Nanobody variants against the twitching motility protein PilT

The target is the bacterial twitching motility protein PilT.

Target sequence: MSGSAPFLLDTHVVVWAVHEPDRLSTHARALITDVRHELLVSAASAWELATKSRVGKLPGGELLVATFEQQVAALGATLVDITPQDAILAGGFAWSHRDPFDRMLAAQALTRSGVLVTADPALTALAAVPTVW

Starting nanobody: QWQLVESGGGLVQAGGSLRLSCTASGRTISDSNMGWYRQTAGNEREWVAFILKSLFKIYADSVKGRFTISRDNAKNTVYLQMNSLKPEDTAVYYCARIYVDLANLELYVYWGQGTPVTVSS

Backbone model:
């Protein structure tokens, strides 16, 4: 038997999977729709959406924030909290990338021995974190 | 001291096969995710395949269906079976061990020395 791993969705993947599935790669779409896979969505993605909506960088973002938990449930995904362990690793691990949301998603994938679903070049270039697209 | 040592590289004709090995000395790999990368001259290292400590396997699109990663924790060894090789697979192949130290909340990435692979047309 092959092993298993949880798939942590980056923030854009959550939004696209619910609202614009044609923007997902064929592989990412197949991955997300396969009921055998454990899908995770981070509380960090809620924080990212709320932040970008507040600063005017996400038109229509207030609805996305208000319905965030319903969107996670619609994907069949599990919403995961940010633990102190996640936060300390995210803040400290050796990586020059400064985006705190990306750092948190990378750290949470690492602490859970999972795979990050992302097309973000910064995350796909990070050697330590397995990514798929 | 421990280290990762790659072997199995060499010259092969297009369409051929090679099996790369990566053995850890002095330390078990069972607590780590393991990966293969490759690098051509003047370029960044490119991810090829991961095998997680859970044995879950992930491949880059360019190698899916042709390459297979596996691990034998008892031998502290990770393998990359490379079939249907193409000239664009020519590179130095590196093994990586990715270890998250949960007790100290640190991330360690360890690299091997690399093993060259040349695929002639």
């Amino acid at each position: 038997m092959s092993g298993s791993a949880p798939f942590l969705l980056d923030t854009h993947v959550v939004v696209w999977a619910v609202h614009e599935p044609d923007r997902l790669s064929t592989h990412a779409r197949a991955l997300i729709t396969d009921v055998r896979h454990e899908l995770l969505v981070s509380a960090a993605s809620a924080w990212e959406l709320a932040t970008k909506s507040r600063v005017g960088k996400l038109p229509g973002g207030e609805l996305l924030v208000a319905t965030f938990e319903q969107q996670v449930a619609a994907l069949g995904a599990t919403l995961v909290d940010i633990t102190p362990q996640d936060a300390i690793l995210a803040g400290g691990f050796a990586w020059s990338h400064r985006d705190p949301f990306d750092r948190m998603l990378a750290a949470q994938a690492l602490t859970r021995s999972g795979v990050l679903v992302t097309a973000d070049p910064a995350l796909t270039a990070l050697a330590a974190v397995p990514t798929v697209w | 001291q421990w280290q990762l040592v790659e072997s199995g590289g060499g010259l092969v004709q297009a369409g051929g096969s090679l099996r790369l090995s990566c053995t850890a000395s002095g330390r078990t790999i069972s607590d780590s995710n393991m990966g293969w990368y490759r690098q051509t001259a003047g370029n960044e290292r490119e991810w090829v395949a991961f095998i997680l400590k859970s044995l879950f396997k992930i491949y880059a699109d360019s190698v899916k269906g042709r390459f297979t990663i596996s691990r034998d924790n008892a031998k502290n060894t990770v393998y990359l079976q490379m079939n249907s090789l193409k000239p664009e697979d020519t590179a130095v192949y590196y093994c990586a061990r990715i270890y998250v130290d949960l007790a100290n909340l640190e991330l360690y990435v360890y690299w091997g020395q690399g093993t060259p692979v040349t695929v002639s047309s």

All structures and effects described here come from computation, and none has been measured in the laboratory.

The first step changes the nanobody's lysine 53 to serine in CDR2 and leucine 105 to valine in CDR3 (numbering runs sequentially along each chain). Lys53 hydrogen-bonds to the target's Ser113, and Leu105 rests against its Gln85 and Ile88. Predicted affinity falls, so the starting design remains the current lead. The variant cannot be placed reliably on PilT. Serine may be too short to keep the hydrogen bond, but the effects of the two mutations cannot be separated.

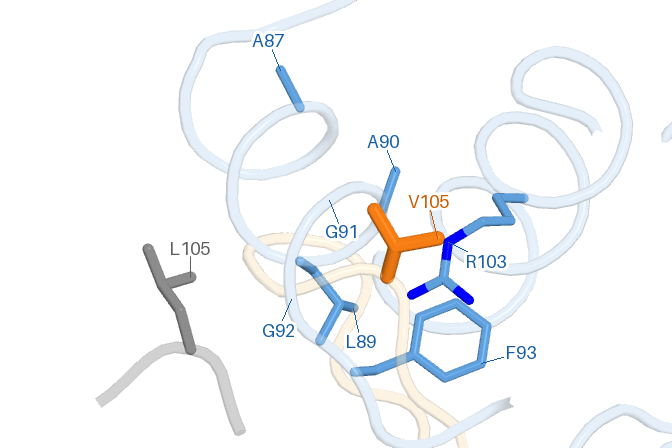
Leucine 105 to valine, overlaid on the earlier pose near Leu89 and Phe93, with the old side chain gray, the new one orange and target residues blue. In every panel, a dashed line is a polar contact in that particular model; the text counts only contacts that most of the models share.

The second step mutates valine 109 to methionine in CDR3, where the valine only grazes PilT's Ala128. The modelled interaction gets stronger, and this variant becomes the current lead. Met109 lies against both Ala127 and Ala128 of the target. Its longer, flexible side chain probably covers a nonpolar patch that valine could hardly reach.

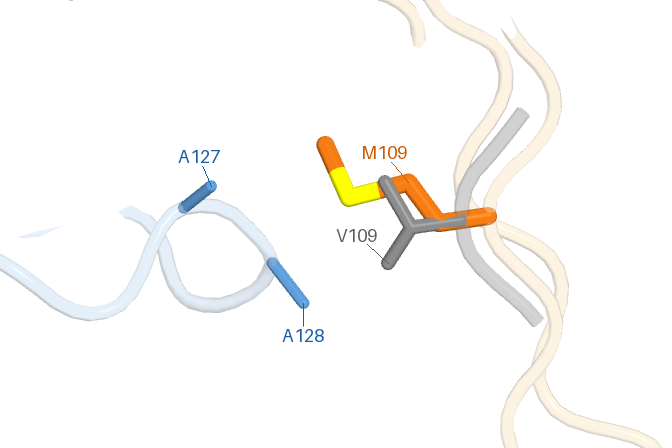
Valine 109 to methionine, beside the target's Ala127 and Ala128.

Next comes leucine 102 to glycine, at a CDR3 position that contacts Thr111 in a PilT helix. By the model, this variant is far less likely to bind, and it is dropped. No dependable pose emerges. Glycine removes the side chain and loosens the backbone, so the cost could lie in lost packing, a floppier loop or both.

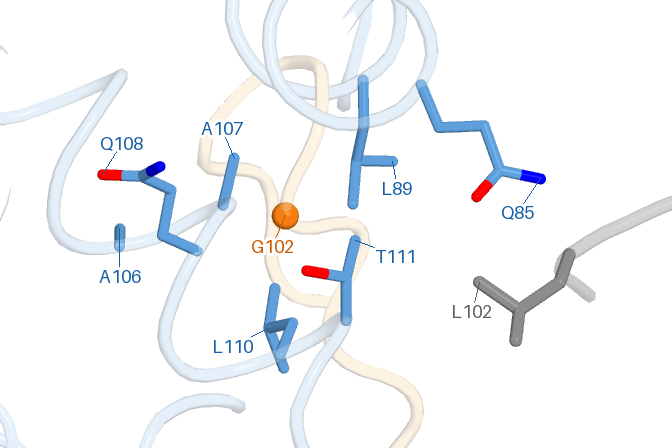
Leucine 102 to glycine, overlaid on the earlier pose near the target's Gln85, Leu89 and Thr111.

The fourth step pairs leucine 102 to threonine with glutamate 106 to phenylalanine. In the current lead, Leu102 meets the target's Thr111, while Glu106, also in CDR3, brushes its Leu89. The pair comes out far behind in the prediction, with no trustworthy placement to inspect. A short, polar threonine may replace leucine poorly, although the bulky phenylalanine could also be responsible.

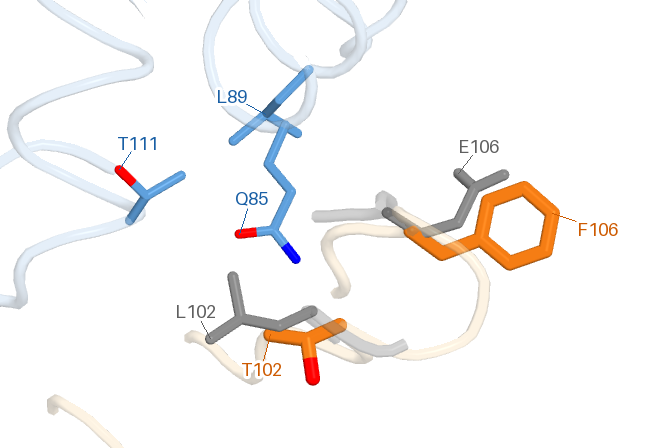
Leucine 102 to threonine and glutamate 106 to phenylalanine, overlaid on the earlier pose by the target's Gln85, Leu89 and Thr111.

Leucine 102 to serine is then combined with methionine 109 to tryptophan. The leucine touches PilT's Thr111, and the methionine covers its Ala127 and Ala128. Predicted affinity falls steeply, and the current lead stands. The new contacts are uncertain. Tryptophan may crowd the alanines, but replacing Leu102 is common to three large setbacks, which suggests that its nonpolar bulk matters.

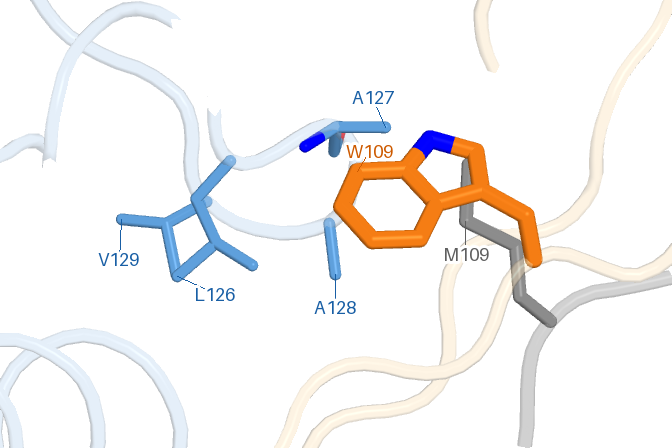
Methionine 109 to tryptophan, overlaid on the earlier pose along the target's Leu126 to Val129.

The sixth step, in CDR2, changes phenylalanine 56 to tyrosine and isoleucine 58 to tryptophan. Phe56 nestles among the target's Gly3, Ser4, Ala5, Phe7 and Val115, and Ile58 leans on its Val115 and Pro130. The modelled interaction gets much weaker, so neither mutation is kept. The model settles on no clear arrangement. A hydroxyl can be costly to bury and tryptophan needs much more room than isoleucine, so either could upset this largely nonpolar patch.

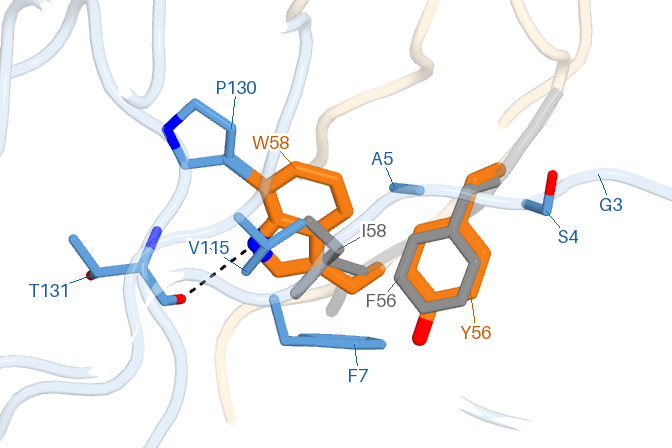
Phenylalanine 56 to tyrosine and isoleucine 58 to tryptophan, with the target's Phe7, Val115 and Pro130.

Phenylalanine 50 to leucine follows, replacing a CDR2 ring that sits against Val129 and Pro130 in a PilT loop. The prediction puts this variant far behind the current lead and leaves its position unresolved. Aromatic faces often pair well with proline, and leucine, though hydrophobic, probably cannot reproduce that fit.

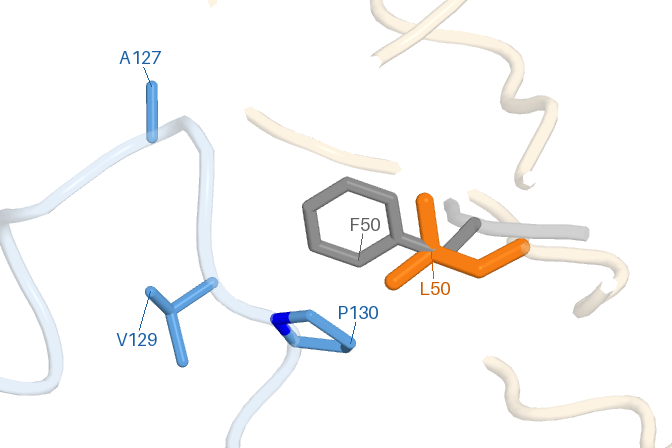
Phenylalanine 50 to leucine, near the target's Ala127, Val129 and Pro130.

The eighth step makes two mutations, phenylalanine 56 to tryptophan and glutamate 106 to aspartate. Phe56 occupies the patch formed by the target's N-terminal residues and Val115, whereas Glu106 hardly reaches its Leu89. Binding becomes much less likely, by the model, and both are discarded. There is no reliable pose to explain why. Phe56 has far more contact to lose, making the larger ring the likelier cause, though this step does not isolate it.

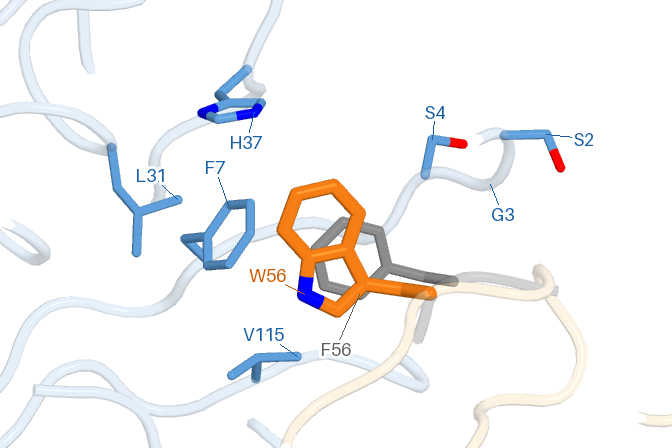
Phenylalanine 56 to tryptophan, among the target's Gly3, Ser4, Phe7 and Val115.

In the ninth step, isoleucine 58 to leucine accompanies leucine 105 to alanine. Ile58 contacts PilT's Val115 and Pro130, and Leu105 faces its helical residues Gln85 and Ile88. Predicted affinity rises sharply, and both mutations join Met109 in the current lead. Leu58 keeps the old partners and, in this model, also reaches the target's Val132, while Ala105 still touches both helical residues. Leucine's different branching may fit better, or alanine may let CDR3 settle closer to the helix. The gain belongs to the pair.

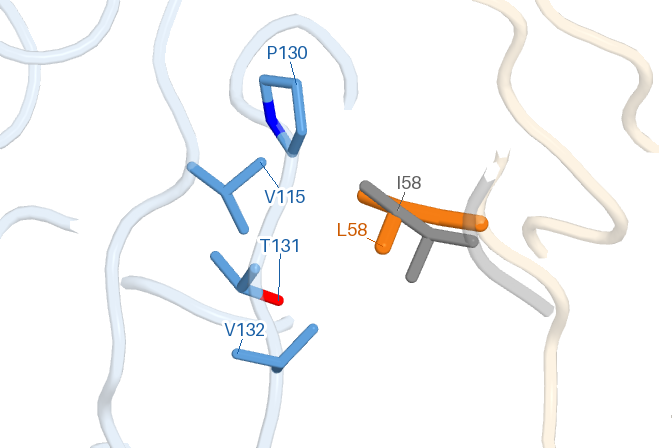
Isoleucine 58 to leucine, with the target's Val115, Pro130, Thr131 and Val132.

The next mutation is valine 100 to leucine in CDR3, where the valine rests on the target's Leu110. The modelled interaction weakens greatly, so valine stays. Leu100 actually touches more of PilT, adding Leu89 and Thr111, while the target's Gln85 loses contact with the nanobody's Ala105 and meets Leu102 instead. The longer side chain may push the loop out of its preferred fit. More contacts need not mean a better interface.

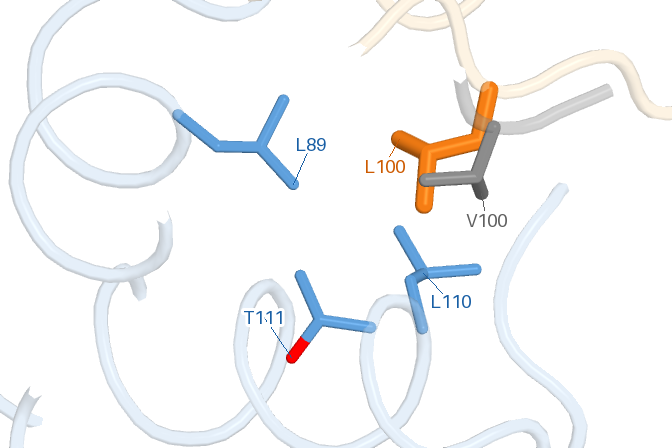
Valine 100 to leucine, beside the target's Leu89, Leu110 and Thr111.

The eleventh step changes phenylalanine 50 to tryptophan and valine 100 to tyrosine. Phe50 lies on PilT's Val129 and Pro130, and Val100 on its Leu110. This variant trails the current lead by a wide margin in the prediction and has no well-defined pose. Both mutations enlarge side chains already in contact with the target, so crowding at either site is plausible.

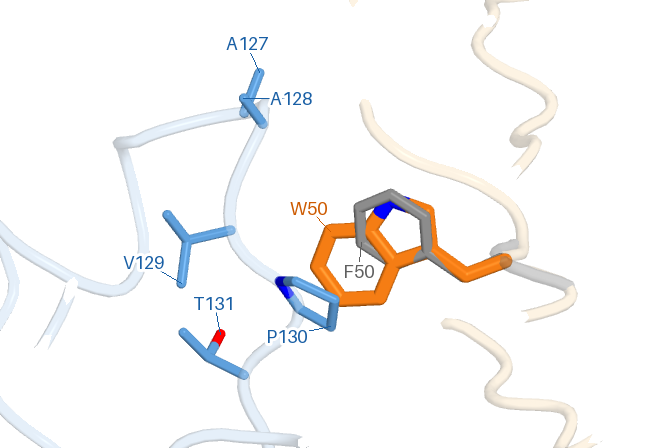
Phenylalanine 50 to tryptophan, along the target's Ala127 to Thr131.

The twelfth step combines leucine 55 to glycine in CDR2 with glutamate 106 to valine. The old residues only skim the target, at Gly3 and Leu89 respectively. The variant comes out ahead in the prediction and becomes the current lead. The new residues touch the same partners just as lightly, so contacts do not explain the gain. Glycine might ease a turn in CDR2, or losing a charge near the target's leucine might help.

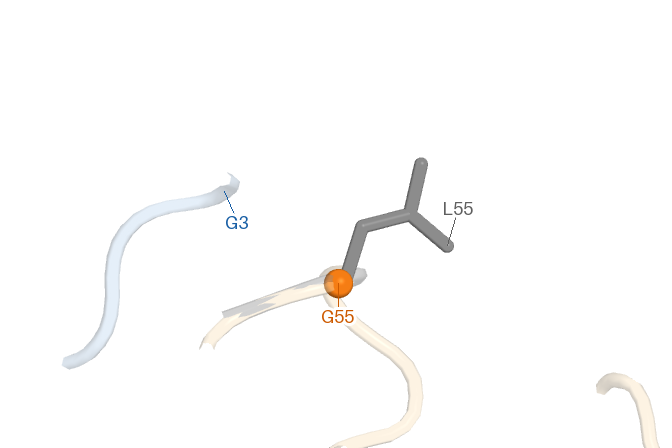
Leucine 55 to glycine, next to the target's Gly3.

Leucine 58 to proline comes next, at a position that now contacts PilT's Val115 and Pro130. Predicted affinity falls, and leucine is retained. Pro58 keeps only the Pro130 contact. Nearby, the nanobody's Phe50 gains the target's Ala128, but Leu52 loses Pro130 and Lys53 loses its hydrogen bond to Ser113. Proline's constrained backbone probably shifts CDR2, spreading the effect to its neighbours.

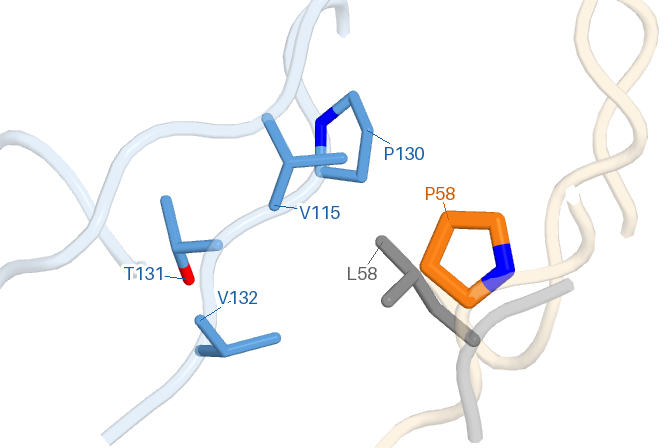
Leucine 58 to proline, with the target's Val115 and Pro130 to Val132.

The fourteenth step mutates phenylalanine 50 to valine, removing the ring that covers the target's Val129 and Pro130. By the model, the variant is less likely to bind, and it is set aside. Val50 reaches Pro130 but not Val129, consistent with lost packing. The penalty is milder than leucine's was in an earlier lead, so size alone does not seem to govern this position.

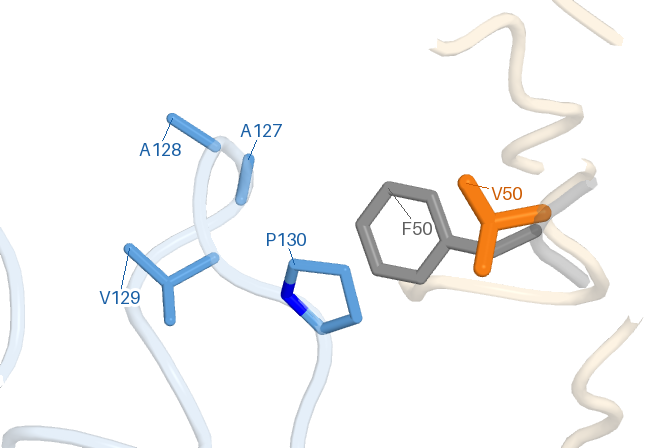
Phenylalanine 50 to valine, near the target's Ala127 to Pro130.

The fifteenth step pairs leucine 52 to phenylalanine in CDR2 with valine 106 to tyrosine. Leu52 sits against PilT's Pro130, and Val106 makes glancing contact with its Leu89. The modelled interaction gets far weaker, leaving the current lead unchanged. The variant cannot be positioned with confidence. Either ring might be too bulky for its surroundings.

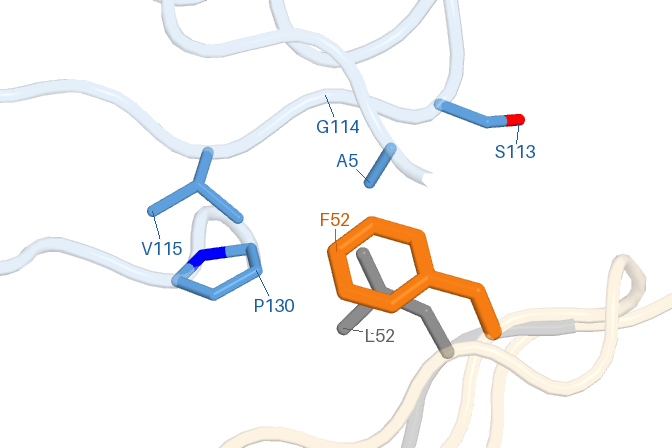
Leucine 52 to phenylalanine, among the target's Ala5, Ser113, Val115 and Pro130.

The best design overall is the one from the twelfth step, with a confidently modelled interface and predicted affinity far above that of the start. It carries leucine 55 to glycine, isoleucine 58 to leucine, leucine 105 to alanine, glutamate 106 to valine and valine 109 to methionine.

Final nanobody: QWQLVESGGGLVQAGGSLRLSCTASGRTISDSNMGWYRQTAGNEREWVAFILKSGFKLYADSVKGRFTISRDNAKNTVYLQMNSLKPEDTAVYYCARIYVDLANAVLYMYWGQGTPVTVSS

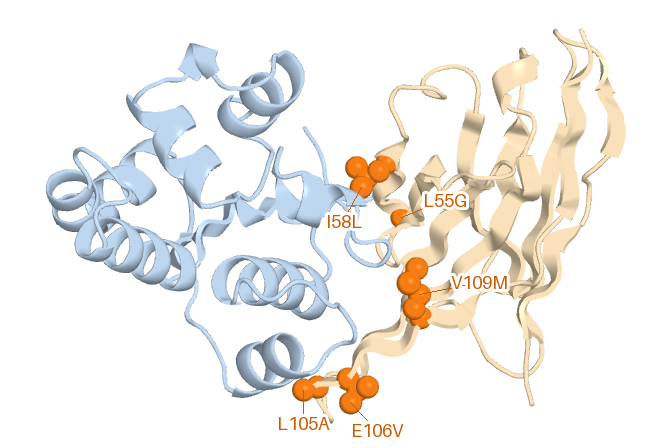
The whole final complex, with PilT pale blue, the nanobody pale orange and the side chains that differ from the start as orange spheres.

Against this target, the predictions favor a mostly nonpolar surface with closely matched side chains. In CDR2, that means Phe50, Leu52 and Leu58 around PilT's Pro130, and Phe56 against its N-terminal residues and Val115. In CDR3, it means a compact Val100 on the target's Leu110, Leu102 on its Thr111 and a flexible Met109 across its Ala127 and Ala128. The nanobody's Ile98 and Leu107, never varied here, add packing, while Tyr37, Lys53 and Ser54 hydrogen-bond to the target's Ala127 backbone, Ser113 and Ser4 backbone respectively. Small, uncharged residues are favored at binder positions 55, 105 and 106, although these, like Leu58, were introduced only in pairs.

The predictions argue against replacing the binder's Phe50, stripping away Leu102, lengthening Val100 or putting proline at 58. They also discourage extra aromatic bulk: every variant with a new or enlarged aromatic side chain falls far behind in the model, though each carries a second mutation that may share the blame.